A leucine just short of the target's C terminus sits on a helix among acidic neighbours, a greasy spot on a charged surface. The target is the PTS glucose/sucrose transporter subunit IIB from Streptomycetaceae, and the binder is a 115-residue nanobody.

Target sequence: MASKAEKIVAGLGGLDNIEEVEGCITRLRTEVVDPSLVDEAALKAAGAHGVVKMGTAIQVVIGTDADPIAAEIEDLM

Starting nanobody: QLQLVESGGGLVQAGGSMRLSCAASRNTEDYIVGWHRQAPGKQRELVAKILGEFARYADSVKGRFTISRDNTKNTVYLQMNSLKVEDTAVYYCAATSGLRGEHYWGQGTQVTVSS

Predicted structure:
């Protein structure tokens, strides 16, 4: 079974598609290379309550574990 | 709570290959599992790390080493090809989770590359 962080990385289009990630309360604030690779259905299956795409800026509403998840993804980067 | 046991180290000629194994006492899918190494007189450095299917490598080993995992065996591997004398070190397996605030280390396995 893939971890929540791994599933979110996959939904954001893979590790090479992520330029920045930051936790903000209940949201992951991300910057991606190619927003067309972002799979909103996969992010929701990973536990996201919502996904907001504004160009290359992608916000993922994930809940109170946003900061730890962002830290985990940053540690992988 | 989580035990990590490295194996597969030993003596190998430069240009040769070797595979290290890191066996975990339980599932590590939620952990970043990595290989670190420490040569005599040097600081410990990251070699490779993996979370699920996503891996990262130190520049010095990129293209020569491959990290992989087998979740059915709770084991993470480091395949080391085109070995150089500079790769001689004690190799440590580590598992970390920022989500849980957890850090675990194995005891290390010696890799010696002879010219």
């Amino acid at each position: 079974m893939a971890s929540k962080a791994e599933k979110i990385v996959a939904g954001l289009g893979g590790l090479d598609n992520i330029e920045e990630v930051e936790g903000c309360i209940t949201r992951l604030r991300t910057e991606v290379v190619d927003p067309s690779l972002v799979d909103e259905a996969a992010l929701k299956a990973a536990g996201a309550h919502g996904v907001v795409k504004m160009g290359t800026a992608i916000q993922v509403v994930i809940g109170t574990d946003a900061d730890p998840i962002a830290a985990e993804i940053e540690d992988l980067m | 709570q989580l035990q990590l046991v490295e194996s597969g180290g030993g003596l190998v000629q430069a240009g040769g290959s070797m595979r290290l194994s890191c066996a975990a006492s339980r599932n590590t899918e939620d952990y970043i599992v990595g290989w670190h190494r420490q040569a005599p007189g040097k600081q410990r450095e990251l070699v490779a790390k993996i979370l699920g299917e996503f891996a990262r490598y130190a520049d010095s080993v990129k293209g020569r080493f491959t990290i992989s995992r087998d979740n059915t065996k709770n084991t993470v591997y480091l395949q080391m090809n085109s070995l150089k004398v500079e790769d001689t070190a004690v190799y440590y397996c580590a598992a970390t989770s920022g989500l849980r605030g957890e850090h675990y280390w194995g005891q290390g396995t010696q890799v010696t590359v002879s010219s």

Every structure and binding outcome here is computed rather than measured. Numbering runs sequentially along each chain, without an antibody scheme. Each mutant alters the running best nanobody and is compared with it.

## Mutant 1

The starting design has no reliable pose, so the contacts of its CDR1 residue Glu29 are unknown. How does E29D change affinity for the target?

Prediction: It probably raises it, and E29D is kept. Asp29 lies against target Met1 and hydrogen-bonds to its backbone. The shorter side chain may place the carboxylate better.

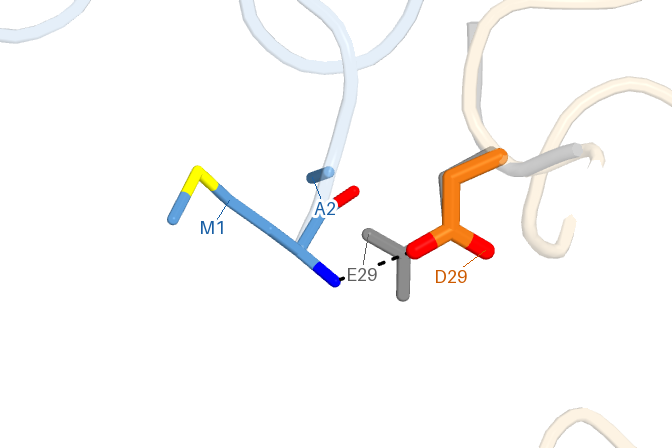
E29D near target Met1 and Ala2, with the old side chain gray, the new one orange and target residues blue. Here and below, any dashes link polar atoms that lie close in one sampled model; some don't hold up in repeat predictions, and the text doesn't count them.

## Mutant 2

Phe54 in CDR2 rests on target Glu6, Val9, Ala10, Gly14 and Leu15. Gain, loss or no change from F54W?

Prediction: A large loss, so Phe54 stays. No dependable binding arrangement emerges, perhaps because the double ring is too bulky for this patch.

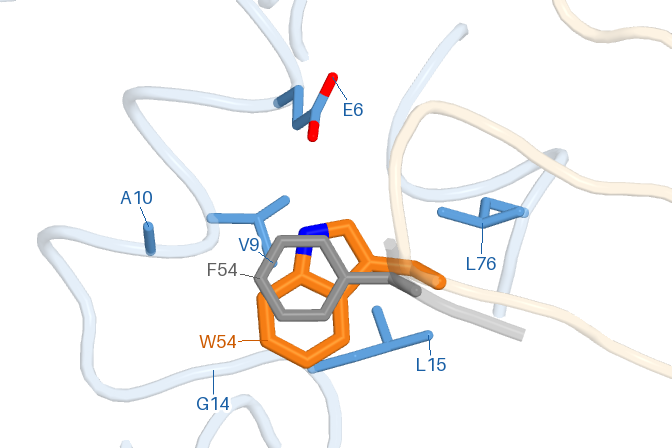
F54W among target Glu6, Val9, Ala10, Gly14 and Leu15.

## Mutant 3

Binder Asp29 holds target Met1. In CDR2, Leu51 touches target Ala5, Glu6 and Leu76, while Glu53 makes a backbone hydrogen bond to target Glu6. Does D29N/L51N/E53Y impair binding?

Prediction: Yes, severely, and the set is discarded. The pose becomes uncertain. Making position 51 polar could spoil its packing, but no single substitution can be blamed.

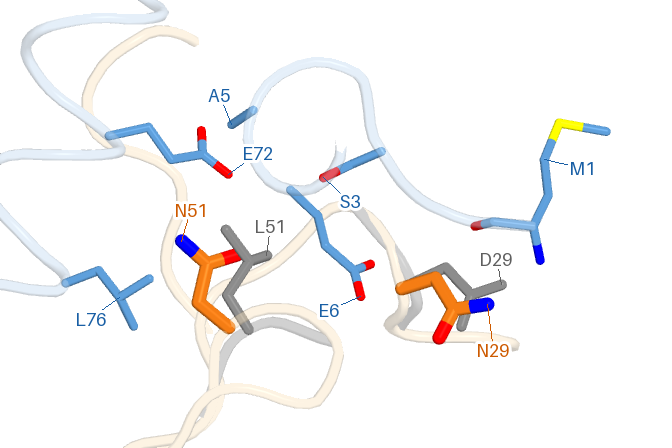
L51N and D29N, overlaid on the earlier design's pose, near target Met1, Ala5, Glu6 and Leu76.

## Mutant 4

Ile32 in CDR1 leans on the target helix bearing Glu72, Asp75 and Leu76. How does I32A change affinity?

Prediction: It probably lowers it sharply, so Ile32 stays. The nanobody cannot be reliably placed, and alanine is likely too short to reach the helix.

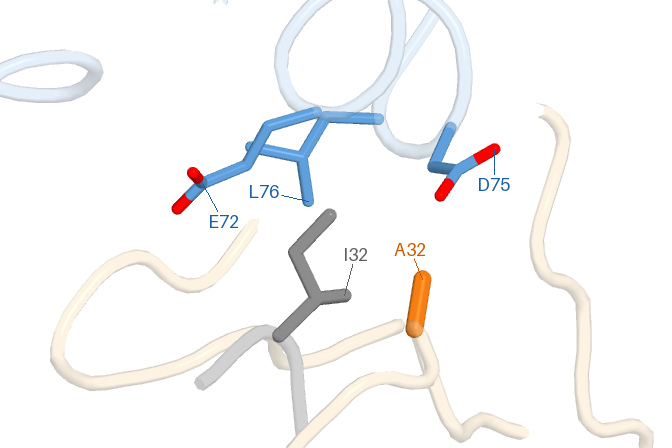
I32A opposite target Glu72, Asp75 and Leu76.

## Mutant 5

Binder Glu53 hydrogen-bonds through its backbone to target Glu6. Gain, loss or no change from E53I?

Prediction: A large gain, and E53I joins the running best. Ile53 makes the same bond, so the contacts do not explain the result. Removing a negative charge near target Glu6 may relieve repulsion.

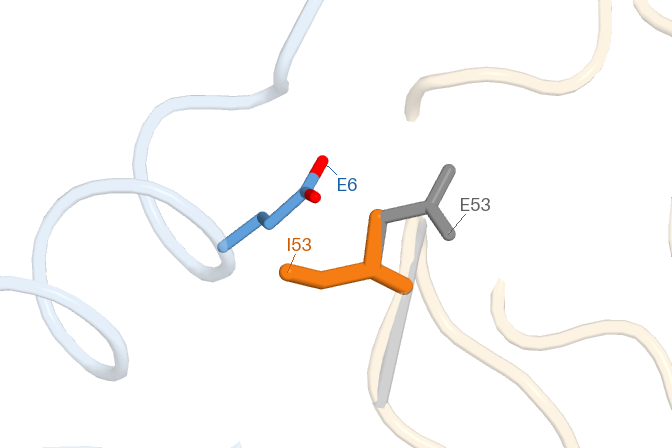
E53I beside target Glu6.

## Mutant 6

Binder Phe54 still covers the target patch around Val9 and Leu15. Does F54S impair binding?

Prediction: Yes, greatly, and it is rejected. No trustworthy pose remains. Since tiny serine and bulky tryptophan both fare badly, the patch seems to suit a single aromatic ring.

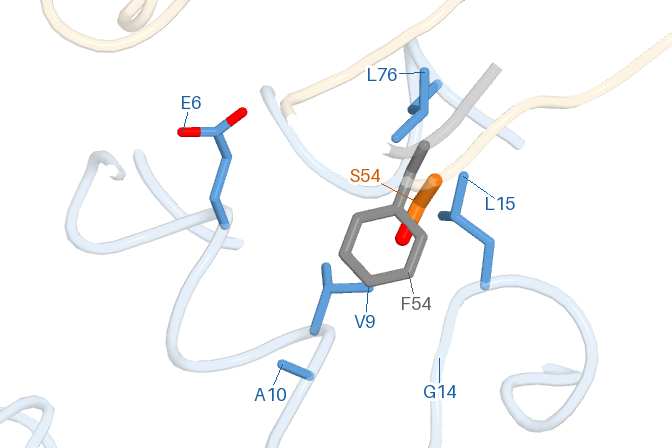
F54S among target Glu6, Val9, Ala10, Gly14 and Leu15.

## Mutant 7

Binder Ile32 contacts target Glu72, Asp75 and Leu76. What does I32T do to affinity?

Prediction: It probably lowers it steeply, and Ile32 is retained. The pose is again unresolved. Threonine is branched like isoleucine but, like alanine, offers less nonpolar surface, which appears to matter here.

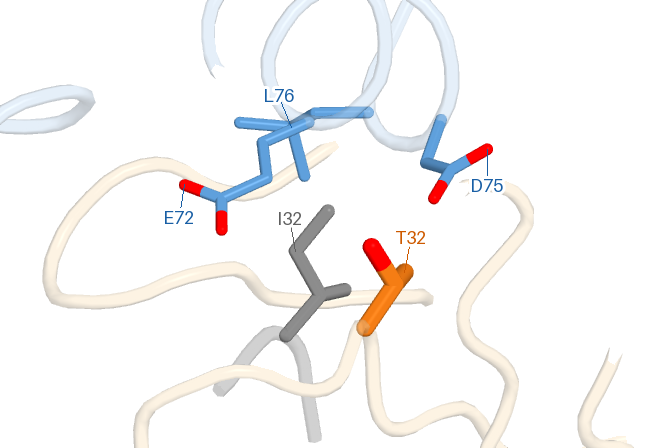
I32T opposite target Glu72, Asp75 and Leu76.

## Mutant 8

Asp30 in CDR1 only grazes target Ser3 and Glu72. Gain, loss or no change from D30L?

Prediction: A large loss, so Asp30 stays. The mutant has no convincing pose, which such faint contacts do not explain. Aspartate may help shape the loop.

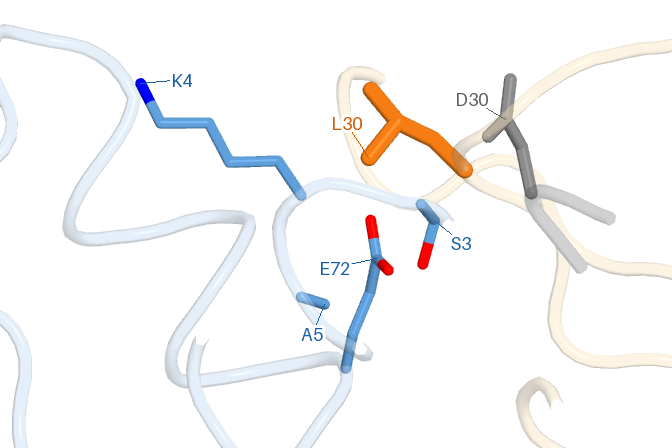
D30L near target Ser3, Lys4, Ala5 and Glu72.

## Mutant 9

Leu99 in CDR3 sits against target Pro68 and Ile69. Does L99Y impair binding?

Prediction: No, it improves binding and is carried forward. Tyr99 keeps target Pro68 and trades Ile69 for Asp65. Aromatic rings often lie well against proline, which may help here.

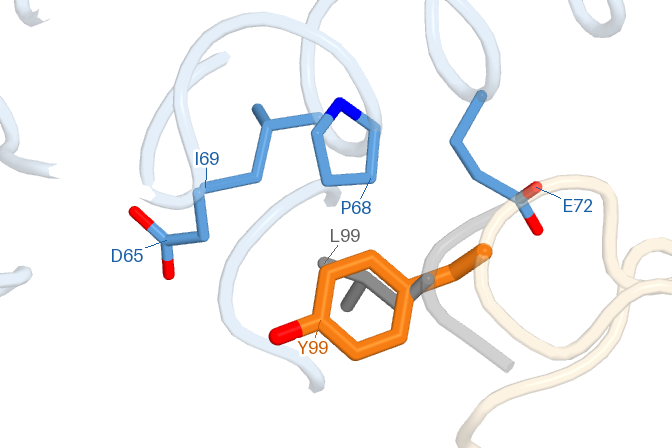
L99Y near target Asp65, Pro68 and Ile69.

## Mutant 10

Binder Phe54 occupies the patch around target Val9. In CDR3, Thr96 brushes target Glu72, and Gly98 makes a backbone hydrogen bond to it. How does F54Y/T96K/G98H change affinity?

Prediction: It probably raises it, and all three substitutions are kept. Binder Lys96 and Lys49 both gain salt bridges to target Asp75. His98 preserves the backbone bond, lies along target Ala71, Glu72 and Asp75, and hydrogen-bonds to Asp75. Tyr54 keeps the old ring's contacts except target Ala10, while binder Leu51 loses touch with target Glu6. Pairing with the acidic helix plausibly drives the gain, though no substitution is tested alone.

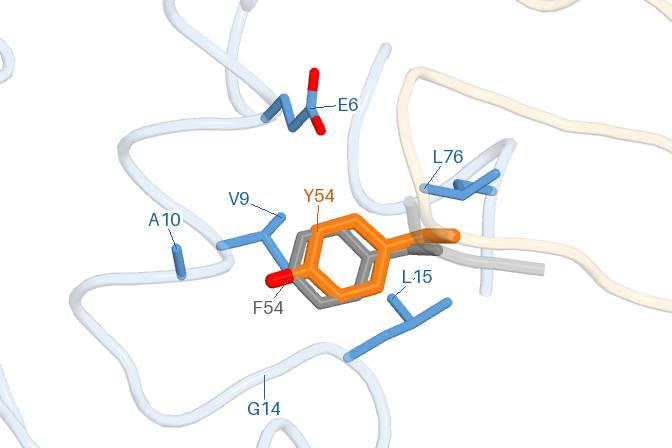
F54Y among target Glu6, Val9, Gly14 and Leu15.

## Mutant 11

Ser97 in CDR3 makes only glancing contact with target Glu72. Gain, loss or no change from S97R?

Prediction: A large loss, so Ser97 stays. Arg97 also just skims target Glu72 and forms no salt bridge. The contacts offer no explanation, though a large side chain may disturb the loop.

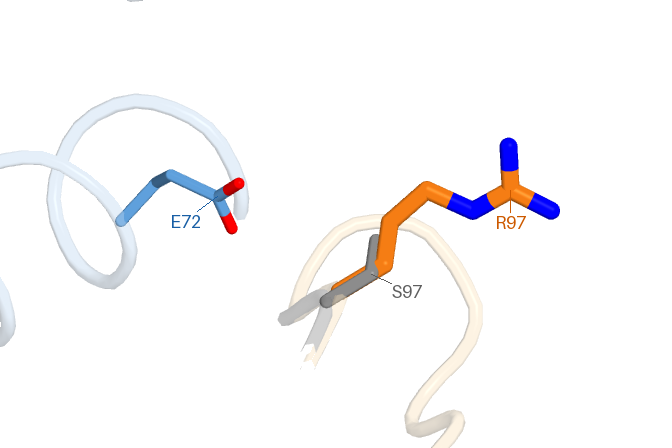
S97R beside target Glu72.

## Mutant 12

Arg56 in CDR2 lies against target Leu15 and forms a salt bridge with target Asp16. Does R56W impair binding?

Prediction: Yes, severely, and Arg56 is retained. The complex has no reliable pose. Tryptophan cannot replace the charge pair, a likely cause.

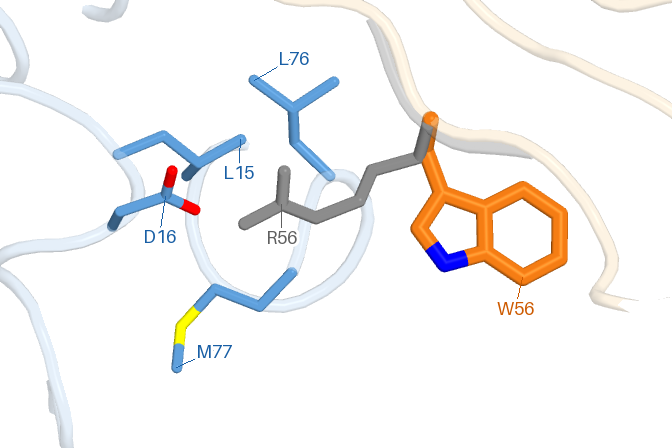
R56W, overlaid on the earlier design's pose, near target Leu15 and Asp16.

## Mutant 13

Binder Asp30 lightly touches target Ser3 and Glu72. How does D30R change affinity?

Prediction: It probably lowers it, and D30R is dropped. Arg30 settles against target Ser3, so closer contact is not enough. Together with the leucine result, this suggests that the loop prefers a small or acidic residue.

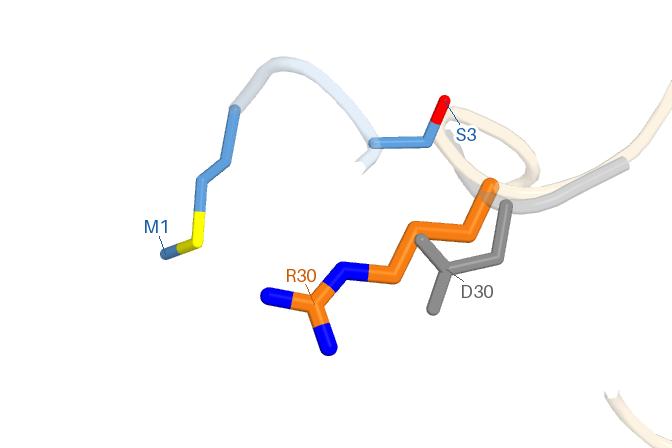
D30R near target Met1 and Ser3.

## Mutant 14

Binder Tyr99 rests on target Asp65 and Pro68. Gain, loss or no change from Y99V?

Prediction: A gain, and Y99V enters the running best. Val99 touches target Pro68 and Ile69, as leucine did, so contacts alone do not explain the order. A compact side chain may suit the loop now that it carries Lys96 and His98.

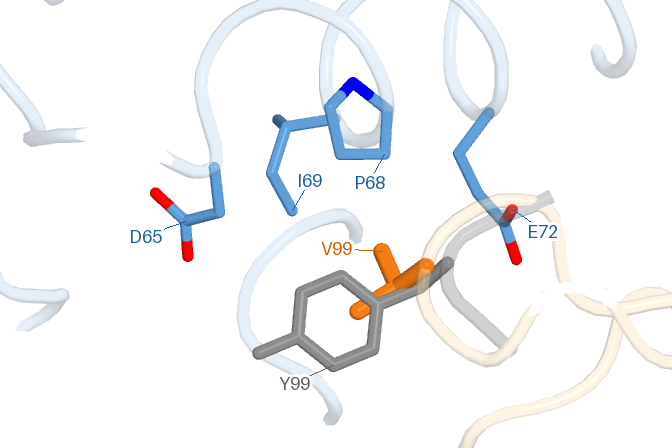
Y99V near target Asp65, Pro68 and Ile69.

## Mutant 15

Binder Leu51 meets target Leu76, the leucine near the C terminus. Does L51V impair binding?

Prediction: Yes, greatly, so Leu51 stays. The nanobody's placement becomes uncertain, possibly because the shorter valine cannot reach its nonpolar partner.

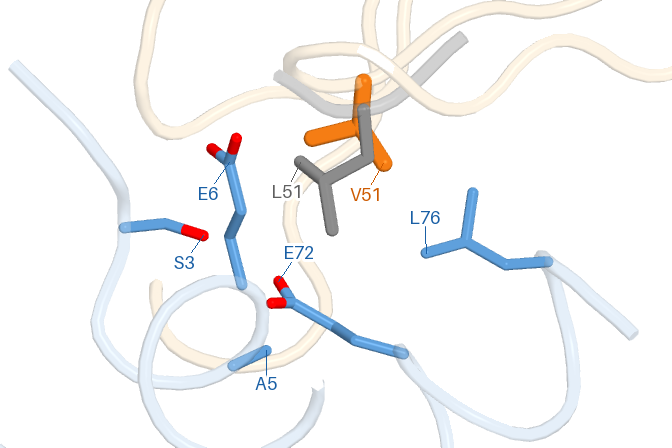
L51V near target Ala5, Glu6 and Leu76.

## Mutant 16

Binder Ser97 scarcely reaches target Glu72. How does S97I change affinity?

Prediction: It probably lowers it sharply, and Ser97 is retained. Ile97 makes the same faint contact, while binder Asp29 loses its packing against target Met1. As with arginine, added bulk may shift the loops.

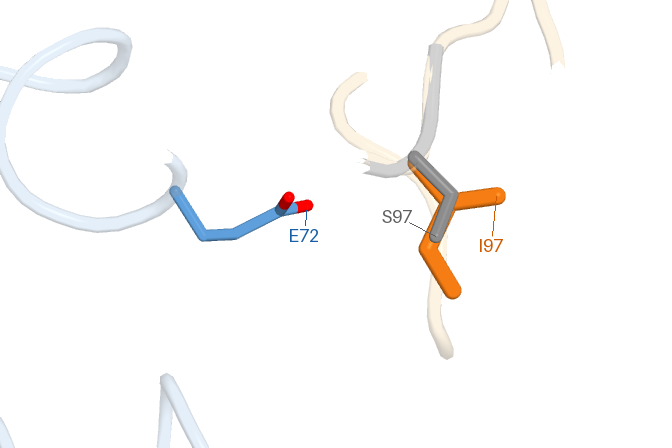
S97I beside target Glu72.

## What the target wants

The best design overall carries E29D/E53I/F54Y/T96K/G98H/L99V. It is predicted to bind far better than the start, with a confidently modelled interface.

Final sequence: QLQLVESGGGLVQAGGSMRLSCAASRNTDDYIVGWHRQAPGKQRELVAKILGIYARYADSVKGRFTISRDNTKNTVYLQMNSLKVEDTAVYYCAAKSHVRGEHYWGQGTQVTVSS

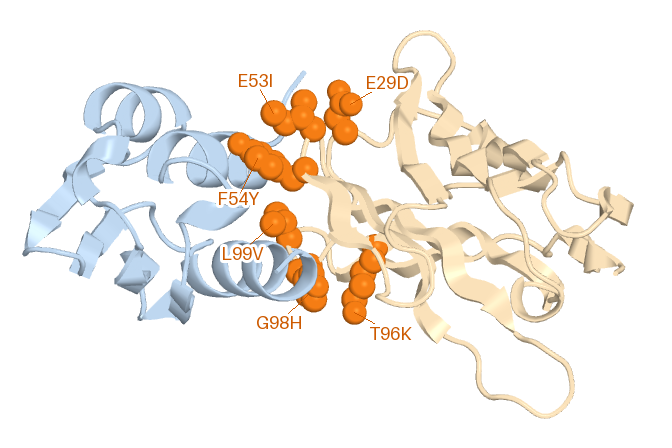
The final complex, with the target pale blue, the binder pale orange and side chains that differ from the start as orange spheres.

Along the target's acidic helix, the predictions favor positive or hydrogen-bonding partners for Asp75, supplied as a group by binder Lys49, Lys96 and His98. They also favor full-sized nonpolar side chains at binder Ile32 and Leu51, and a compact Val99 against target Pro68 and Ile69.

Toward the target's N terminus, they favor a single aromatic ring at binder position 54, Arg56 paired with target Asp16, isoleucine over glutamate at binder position 53, and a short Asp29 reaching the backbone of target Met1.

In the binder, they argue against shrinking residues 32 or 51, putting tryptophan at 54 or 56, or removing the ring at 54. They also disfavor bulky replacements for Asp30 and Ser97, even though those residues hardly touch the target.